# Side-chain swaps in a nanobody designed against MutT

The target was the DNA mismatch repair protein MutT from Actinomycetota.

Target sequence: MSRATRRVDYWRDPNAPKPTSRRTSASVFVLDKQGRLLLLRRVDNDLWTIPTGGVKKGETVSQAGVRECHEETGITVEAVGLVGVFSTPEHVIAYYHGDRLDEVRQPINICFRARMVGGVITPQASEASEVRWVDPRDLDHYPIHPALRARIDHGLNSRTPYFA

Starting nanobody, numbered sequentially rather than by an antibody scheme: EVQLVESGGGLVQPGGSLRLSCAASGFPGFEFFAIGWVRRAPGKGEELVAYIRPFNGKTWYADSVKGRFTISADISKNTAYLQMNSLRVEDTAVYYCARLGPGRGGLGTPDYWGQGTLVTVSS

This is the structural model for those sequences.
């Protein structure tokens, strides 16, 4: 468990630090029966996102997405498709431990379309201050990083996976 | 420690103008939040006046101020502005800068707000 870790997202910023890594992450785009989207509010920056995390040893990328969703939100899902692969170098994430820059990551995110199969909302307090089922018509009320909003919009508006 | 610091309030005659400023600090990603103004007049509850999301320039105005007030932002200064023209006596209120969070079922409610600045419109 990382202490004092904080994250700074850079988007199309010529002053962004150069990436030191490219890391695979998995995310899940989950709609409930009423068409509401599962979102969480991050504790580190108060921005909202879909459940997302890194891939651990011994798991597939879809297993990582399912695991991270349960860990962060309490919701159990089944991956049923692909929203897309999102890997633009215009999005880099600096991770700090205290004042020390540990990593500048260019994410390679594989975003799955998923279906809720169980669980109850139980935010992981160290990562999420709130978890909600959000009506997509209300998304403009949420502060969402544009790189992540692109993933959500594609999941809402297209049945064909995005790739780049 | 989120801080929102308002300035620019004062006394003005009907038909006059004022410009309010809100300097934001203490949080990353200013441009991604809805930043706006809530006002409280004597004997009234809070009224959301206007907001902007600086990243994409999207704005919203209460019907009571449309055409008279203009909200804007300068991302490089983490500052939002409310230009208030054609002021009326009913615009008299304490104006609070607010960082708006998502509320249930619609427009956001303040996550944070400042101490307020008084605007008095009187002859």

All structures and effects on binding described here were computed, and none was measured.

## CDR1, CDR3 and the target surface around Asp46

The first variant, Pro28Ser/Gly29Asn/Phe33Tyr/Pro102Glu, was expected to hurt binding relative to the starting design. In the binder's CDR1, Ser28 gave up the contact that proline had made with target Asn45, while Asn29 hydrogen-bonded to the Asn45 backbone and lay against target Leu47. Phe33 had rested on target Asp46, Leu47 and Pro143; tyrosine kept the Pro143 contact but exchanged the others for a hydrogen bond to the Asp46 backbone.

In CDR3, Glu102 formed a salt bridge with target Arg41, but it also approached the like charge of target Glu130 and lacked proline's backbone hydrogen bond to target Arg132. Binder Arg99 lost its salt bridge to Asp46. New contacts elsewhere with target His141 and Pro143 evidently did not compensate, although no single swap could be blamed. The starting design remained the running best.

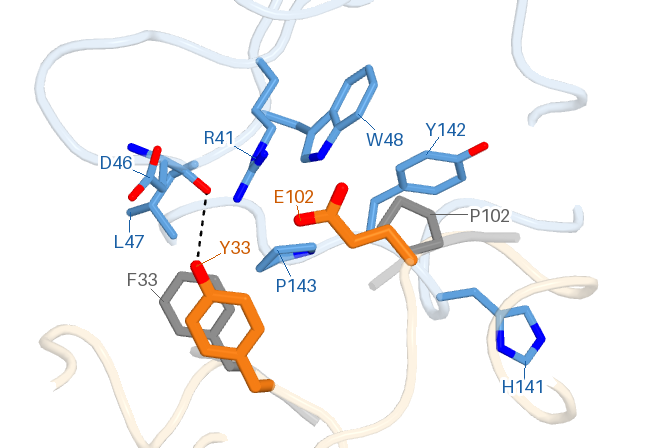
Pro102Glu and Phe33Tyr, with old side chains in gray, new ones in orange and target residues in blue, including Arg41, Asp46, Leu47 and Pro143. Only one of the repeated predictions is pictured each time, with dashes for its possible hydrogen bonds; the text counts only contacts that most of the models share.

Arg99Ser was expected to hurt severely. This CDR3 arginine had formed a salt bridge with target Asp46, despite lying near the positive charge of target Arg41. Serine is neutral and far shorter, so it probably could not replace that link. The variant could not be placed reliably on the target, leaving this explanation to rest on the original contacts.

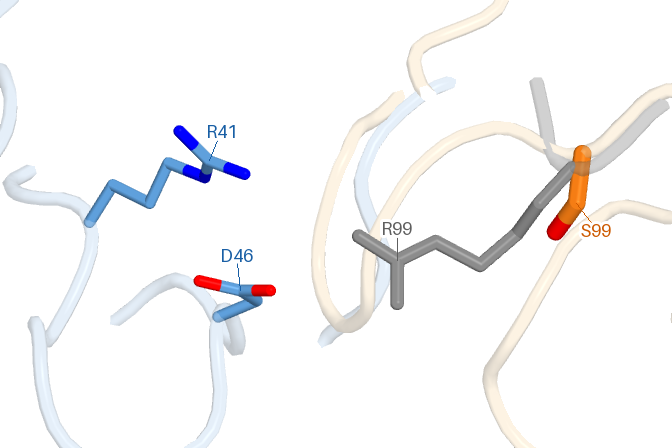
Arg99Ser, with the variant laid onto the earlier design's pose beside target Arg41 and Asp46.

The combination Phe33Tyr/Tyr51Thr/Phe55Gln/Gly106Arg was also expected to hurt greatly. In the running best, binder Phe33 and Phe55 had covered target Pro143 and Pro146 respectively, Tyr51 had grazed target His141, and the Gly106 backbone had hydrogen-bonded to that histidine. No dependable arrangement of the complex emerged after the swaps. Aromatic rings often sit well against proline, and disturbing those pairings may have contributed, but the individual effects could not be separated.

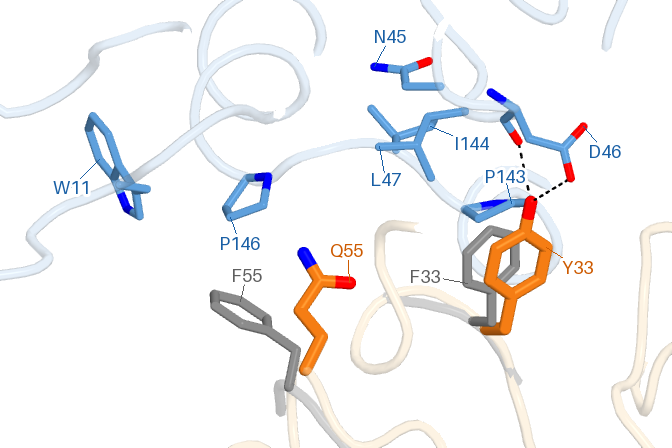
Phe33Tyr and Phe55Gln among target residues including Trp11, Asp46, Leu47, Pro143 and Pro146.

## The target segment from Arg132 to Pro143

Arg53Lys, in CDR2, was expected to leave binding about unchanged. Lysine preserved both the positive charge and the hydrogen bond that arginine had donated to the backbone of target Asp140. Binder Pro102 lost its backbone hydrogen bond to target Arg132 without evident cost. Either long, basic side chain seemed to suit position 53, and the swap was not carried forward.

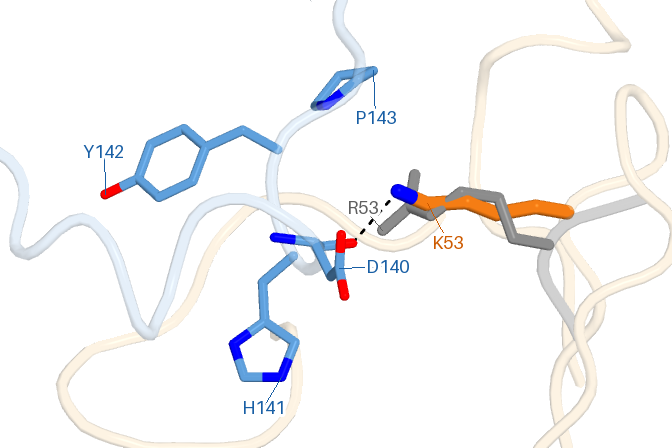
Arg53Lys beside target Asp140, His141, Tyr142 and Pro143.

The single swap Pro102Gln was expected to hurt. Proline had nestled against target Trp48 and Tyr142 while its backbone bonded to target Arg132. Glutamine kept the Trp48 contact, lost the others and reached target Arg41 and Pro143 instead. Further along CDR3, Gly103 and Arg104 engaged target His141, and Arg104 paired with target Asp138. Since these additions did not rescue the variant, the compact, rigid proline may have held the loop in a more suitable shape.

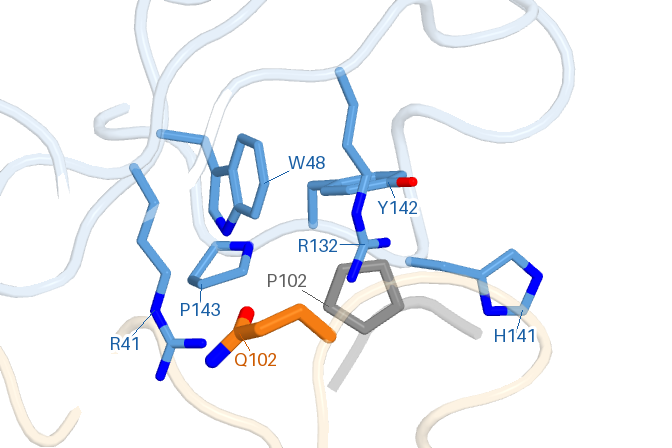
Pro102Gln with target Arg41, Trp48, Arg132 and the stretch from His141 to Pro143.

With Arg53Met, the expected effect was again to hurt binding. Methionine lay against target Asp140 and His141 but could not donate the hydrogen bond to the Asp140 backbone. A new bond from the binder's Gly105 backbone to target Asp138 did not make up the difference. Together with the tolerated lysine, this suggested that position 53 needed a positive charge or a hydrogen-bond donor as well as length.

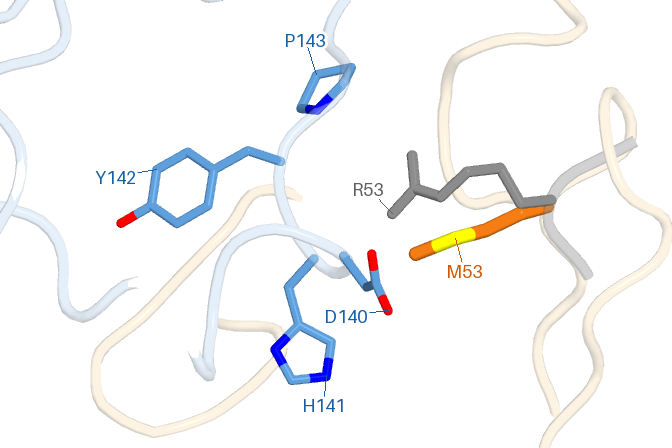
Arg53Met next to the target stretch from Asp140 to Pro143.

Gly103Pro was expected neither to help nor to hurt appreciably. Glycine had only skimmed target Arg132, whereas proline accepted a backbone hydrogen bond from it and leaned on target His141. Binder Arg104 gained a salt bridge with target Glu130, but Pro102 lost its own bond to Arg132. That bond had effectively moved along the loop, which may partly explain the even result. The starting design was retained.

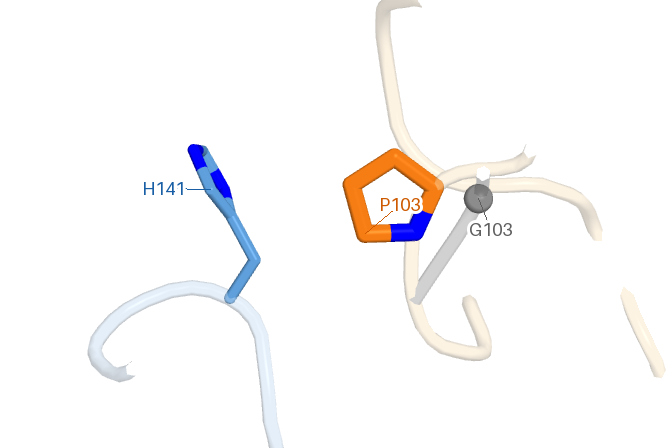
Gly103Pro beside target His141.

## Around target His141, His145 and Pro146

In CDR1, Phe32His was expected to hurt. Both rings contacted the same target residues, Leu47, His145 and Pro146, so the contacts alone did not explain the outcome. A plausible reading was that this largely nonpolar patch preferred phenylalanine to the smaller, more polar histidine, which is more costly to remove from water.

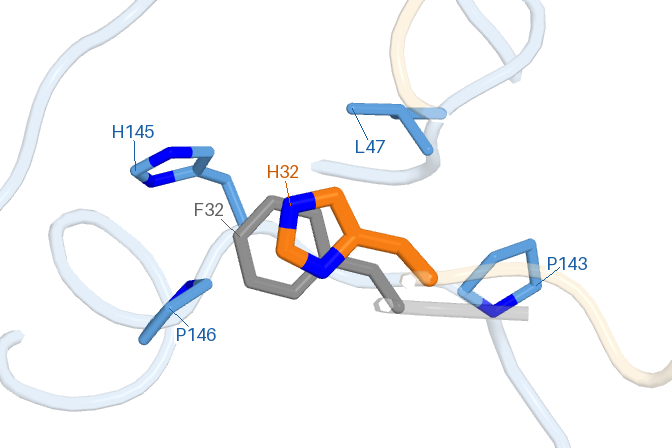
Phe32His with target Leu47, Pro143, His145 and Pro146.

Little change in binding was expected from Gly106Asp. The backbone hydrogen bond from this CDR3 glycine to target His141 disappeared, and aspartate made only glancing contact with the histidine. The bond therefore appeared dispensable in this setting, while the added carboxylate found no steady partner. Glycine was kept.

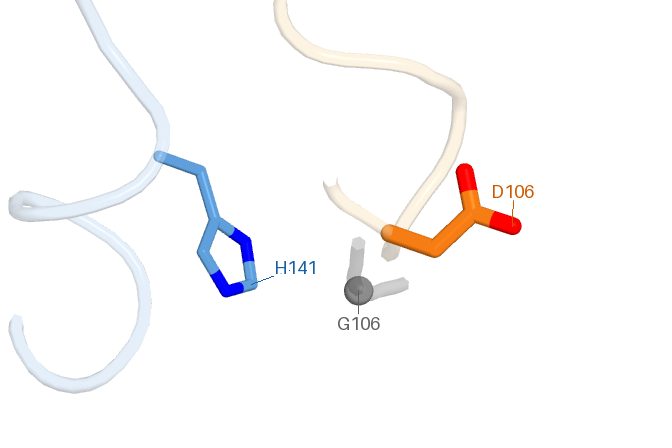
Gly106Asp near target His141.

The pair Ala34Phe/Phe55Tyr was expected to help, and it became the running best. Binder Ala34 had made no persistent contact, but the larger phenylalanine reached from CDR1 to target His141. In CDR2, Tyr55 rested on target Pro146 as phenylalanine had. Binder Arg53 also gained a salt bridge with target Asp140 and a hydrogen bond to the backbone of target Tyr142. The new ring contact and the better-engaged arginine were both plausible sources of the gain, though neither swap was tested alone.

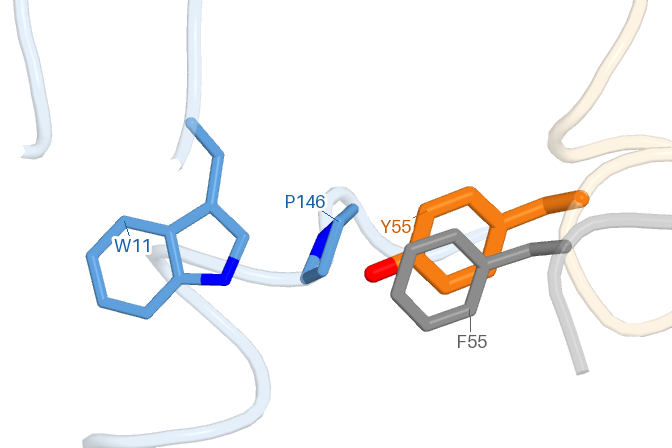
Phe55Tyr with target Trp11 and Pro146.

Added to that design, Gly108Leu was expected to help further and was carried forward. Glycine had made no lasting contact from this CDR3 position, whereas leucine settled against target His141, and its neighbor Leu107 drew back from the same residue. Elsewhere, binder Tyr55 met target Trp11 through packing and a hydrogen bond, and the Gly103 backbone bonded to target Arg132. The gain could be assigned to this one swap, probably because leucine offered the histidine ring a better-placed nonpolar surface, although the accompanying adjustments may have mattered too.

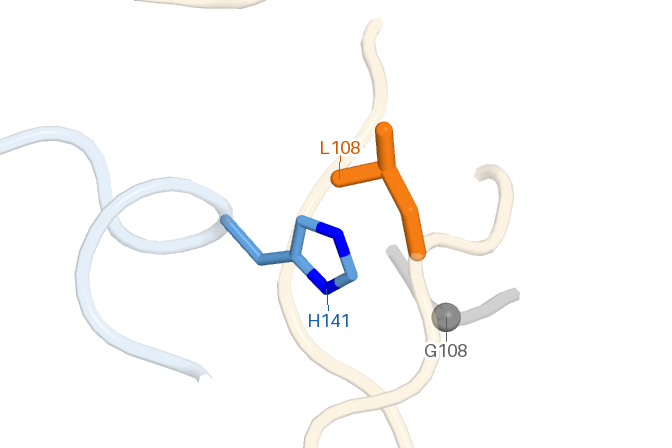
Gly108Leu beside target His141, with the old binder laid onto the new pose.

## Charged and nonpolar contacts across the CDRs

Asn56Asp/Gly101Ala/Leu107Arg/Asp111Glu was expected to help, and all four swaps passed into the running best. The clearest local change was at binder position 111. Aspartate had only just reached target Arg41, while glutamate, longer by a methylene group, formed a salt bridge with it. This may also have eased the repulsion between Arg41 and binder Arg99. Position 56 had no stable partner before or after, and Ala101 and Arg107 lost their predecessors' faint contact with target His141.

Among unchanged binder residues, Arg104 paired with target Glu130, Phe34 regained steady contact with His141, and Pro102 moved from target Trp48 to His141. Tyr55 let go of target Trp11, suggesting that this contact was not essential. The Glu111 salt bridge was an attractive explanation for the gain, but no variant isolated it.

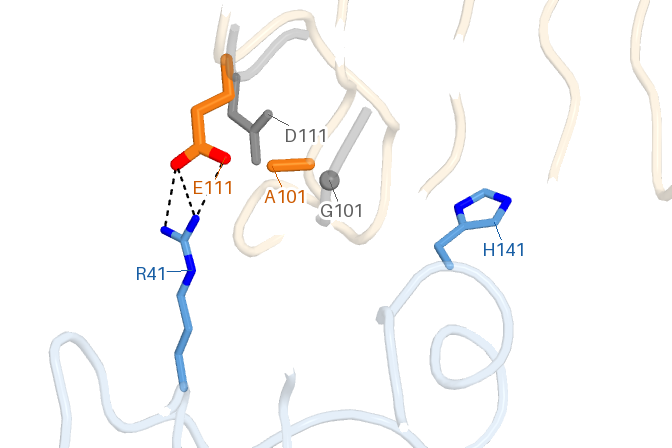
Asp111Glu and Gly101Ala with target Arg41 and His141.

Tyr55Arg/Pro102Val/Gly105Gln/Leu108Val was expected to hurt substantially and was set aside. Arg55 lost the contact that tyrosine had made with target Pro146, and the shorter Val108 no longer held against target His141. Binder Asp56 also came near the like charge of target Asp140. In contrast, Val102 preserved proline's contacts with target Arg132, His141 and Tyr142, and Gln105 merely brushed target Asp138, as glycine had. The lost packing at positions 55 and 108 was thus the most visible cause, though a cost from losing proline's rigidity could not be excluded.

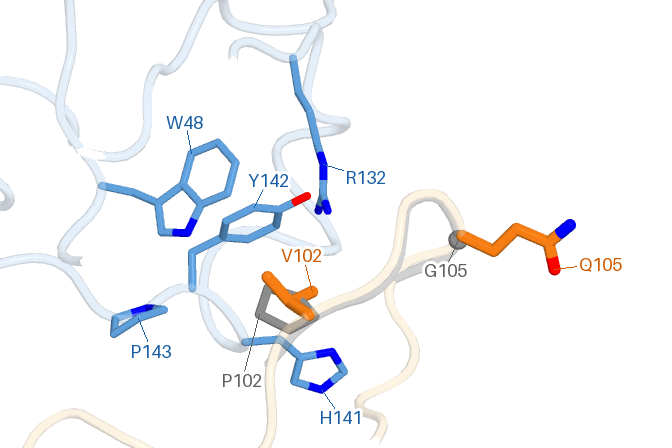
Pro102Val and Gly105Gln with target Trp48, Arg132, His141, Tyr142 and Pro143.

The variant Tyr51Asp/Arg53Gly/Gly105Thr/Tyr112Ala was likewise expected to hurt by a wide margin. Removing the Arg53 side chain abolished its salt bridge and hydrogen bond with target Asp140, and binder Lys58 lost its salt bridge to the same residue. Asp51 and Ala112 gave up the tyrosines' light contacts with target His141 and Asp46 respectively, while Thr105 stayed at the margin of target Asp138. Binder Arg99 fitted less closely against Asp46, although Tyr55 gained a hydrogen bond to the backbone of target Ile144. Removing a positive charge from CDR2 while adding a negative one probably made it a poor match for Asp140, in keeping with the earlier swaps at position 53.

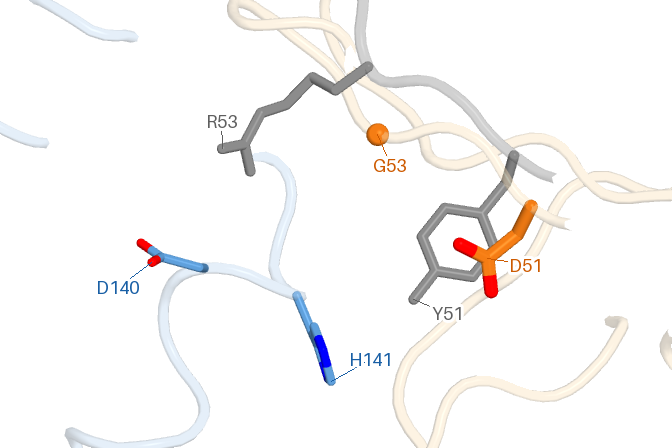
Arg53Gly and Tyr51Asp beside target Asp140 and His141.

On its own, Phe33Tyr was expected to hurt, so the running best stood. Tyrosine contacted target Asp46, Leu47 and Pro143 just as phenylalanine had, and the only loss was the close packing of binder Arg99 against Asp46. The added hydroxyl may have crowded that pairing or been awkward to bury. The swap could therefore have contributed to the earlier losses in which it took part, although those arose in a different background.

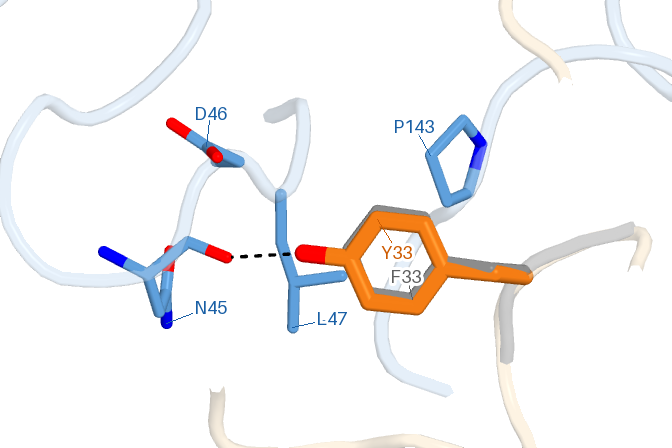
Phe33Tyr with target Asn45, Asp46, Leu47 and Pro143.

## The interface as a whole

The best design overall carried Ala34Phe/Phe55Tyr/Asn56Asp/Gly101Ala/Leu107Arg/Gly108Leu/Asp111Glu. It was predicted to bind far better than the starting nanobody, and its interface was modelled with confidence.

Final sequence: EVQLVESGGGLVQPGGSLRLSCAASGFPGFEFFFIGWVRRAPGKGEELVAYIRPYDGKTWYADSVKGRFTISADISKNTAYLQMNSLRVEDTAVYYCARLAPGRGGRLTPEYWGQGTLVTVSS

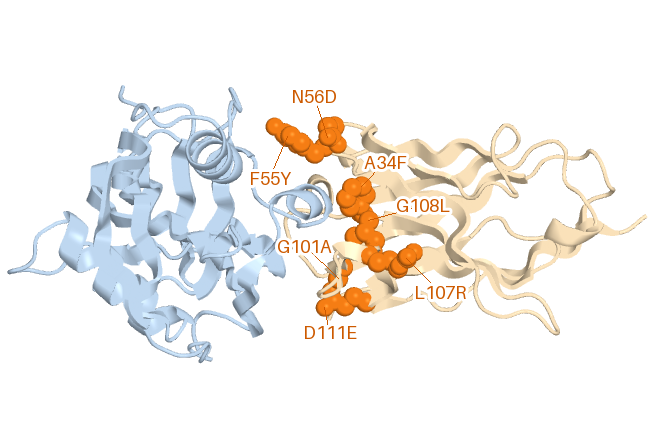
The whole final complex, with the target in pale blue, the binder in pale orange and side chains that differ from the start as orange spheres.

The predictions favored a binder that covered the target's nonpolar and ring-bearing residues with hydrophobic side chains. Binder Phe32 and Phe33 served the patch formed by target Leu47, Pro143, His145 and Pro146, with an aromatic residue at position 55 also resting on Pro146. Target His141 was best accommodated in designs with Phe34 and Leu108. Proline at binder position 102, beside target Tyr142 and Arg132, was preferred to glutamine.

Around this packing, the predictions favored complementary charges on side chains long enough to reach their partners. Binder Arg99 paired with target Asp46, Lys58 and a basic residue at position 53 with target Asp140, Arg104 with target Glu130, and Glu111 with target Arg41. They disfavored shortening Arg99 to serine, neutralizing position 53 and making the rings at 32 or 33 more polar. Less certainly, they also argued against losing the ring at 55 or shortening Leu108. New polar contacts were seldom expected to help when they came at the expense of this packing or these charge pairs.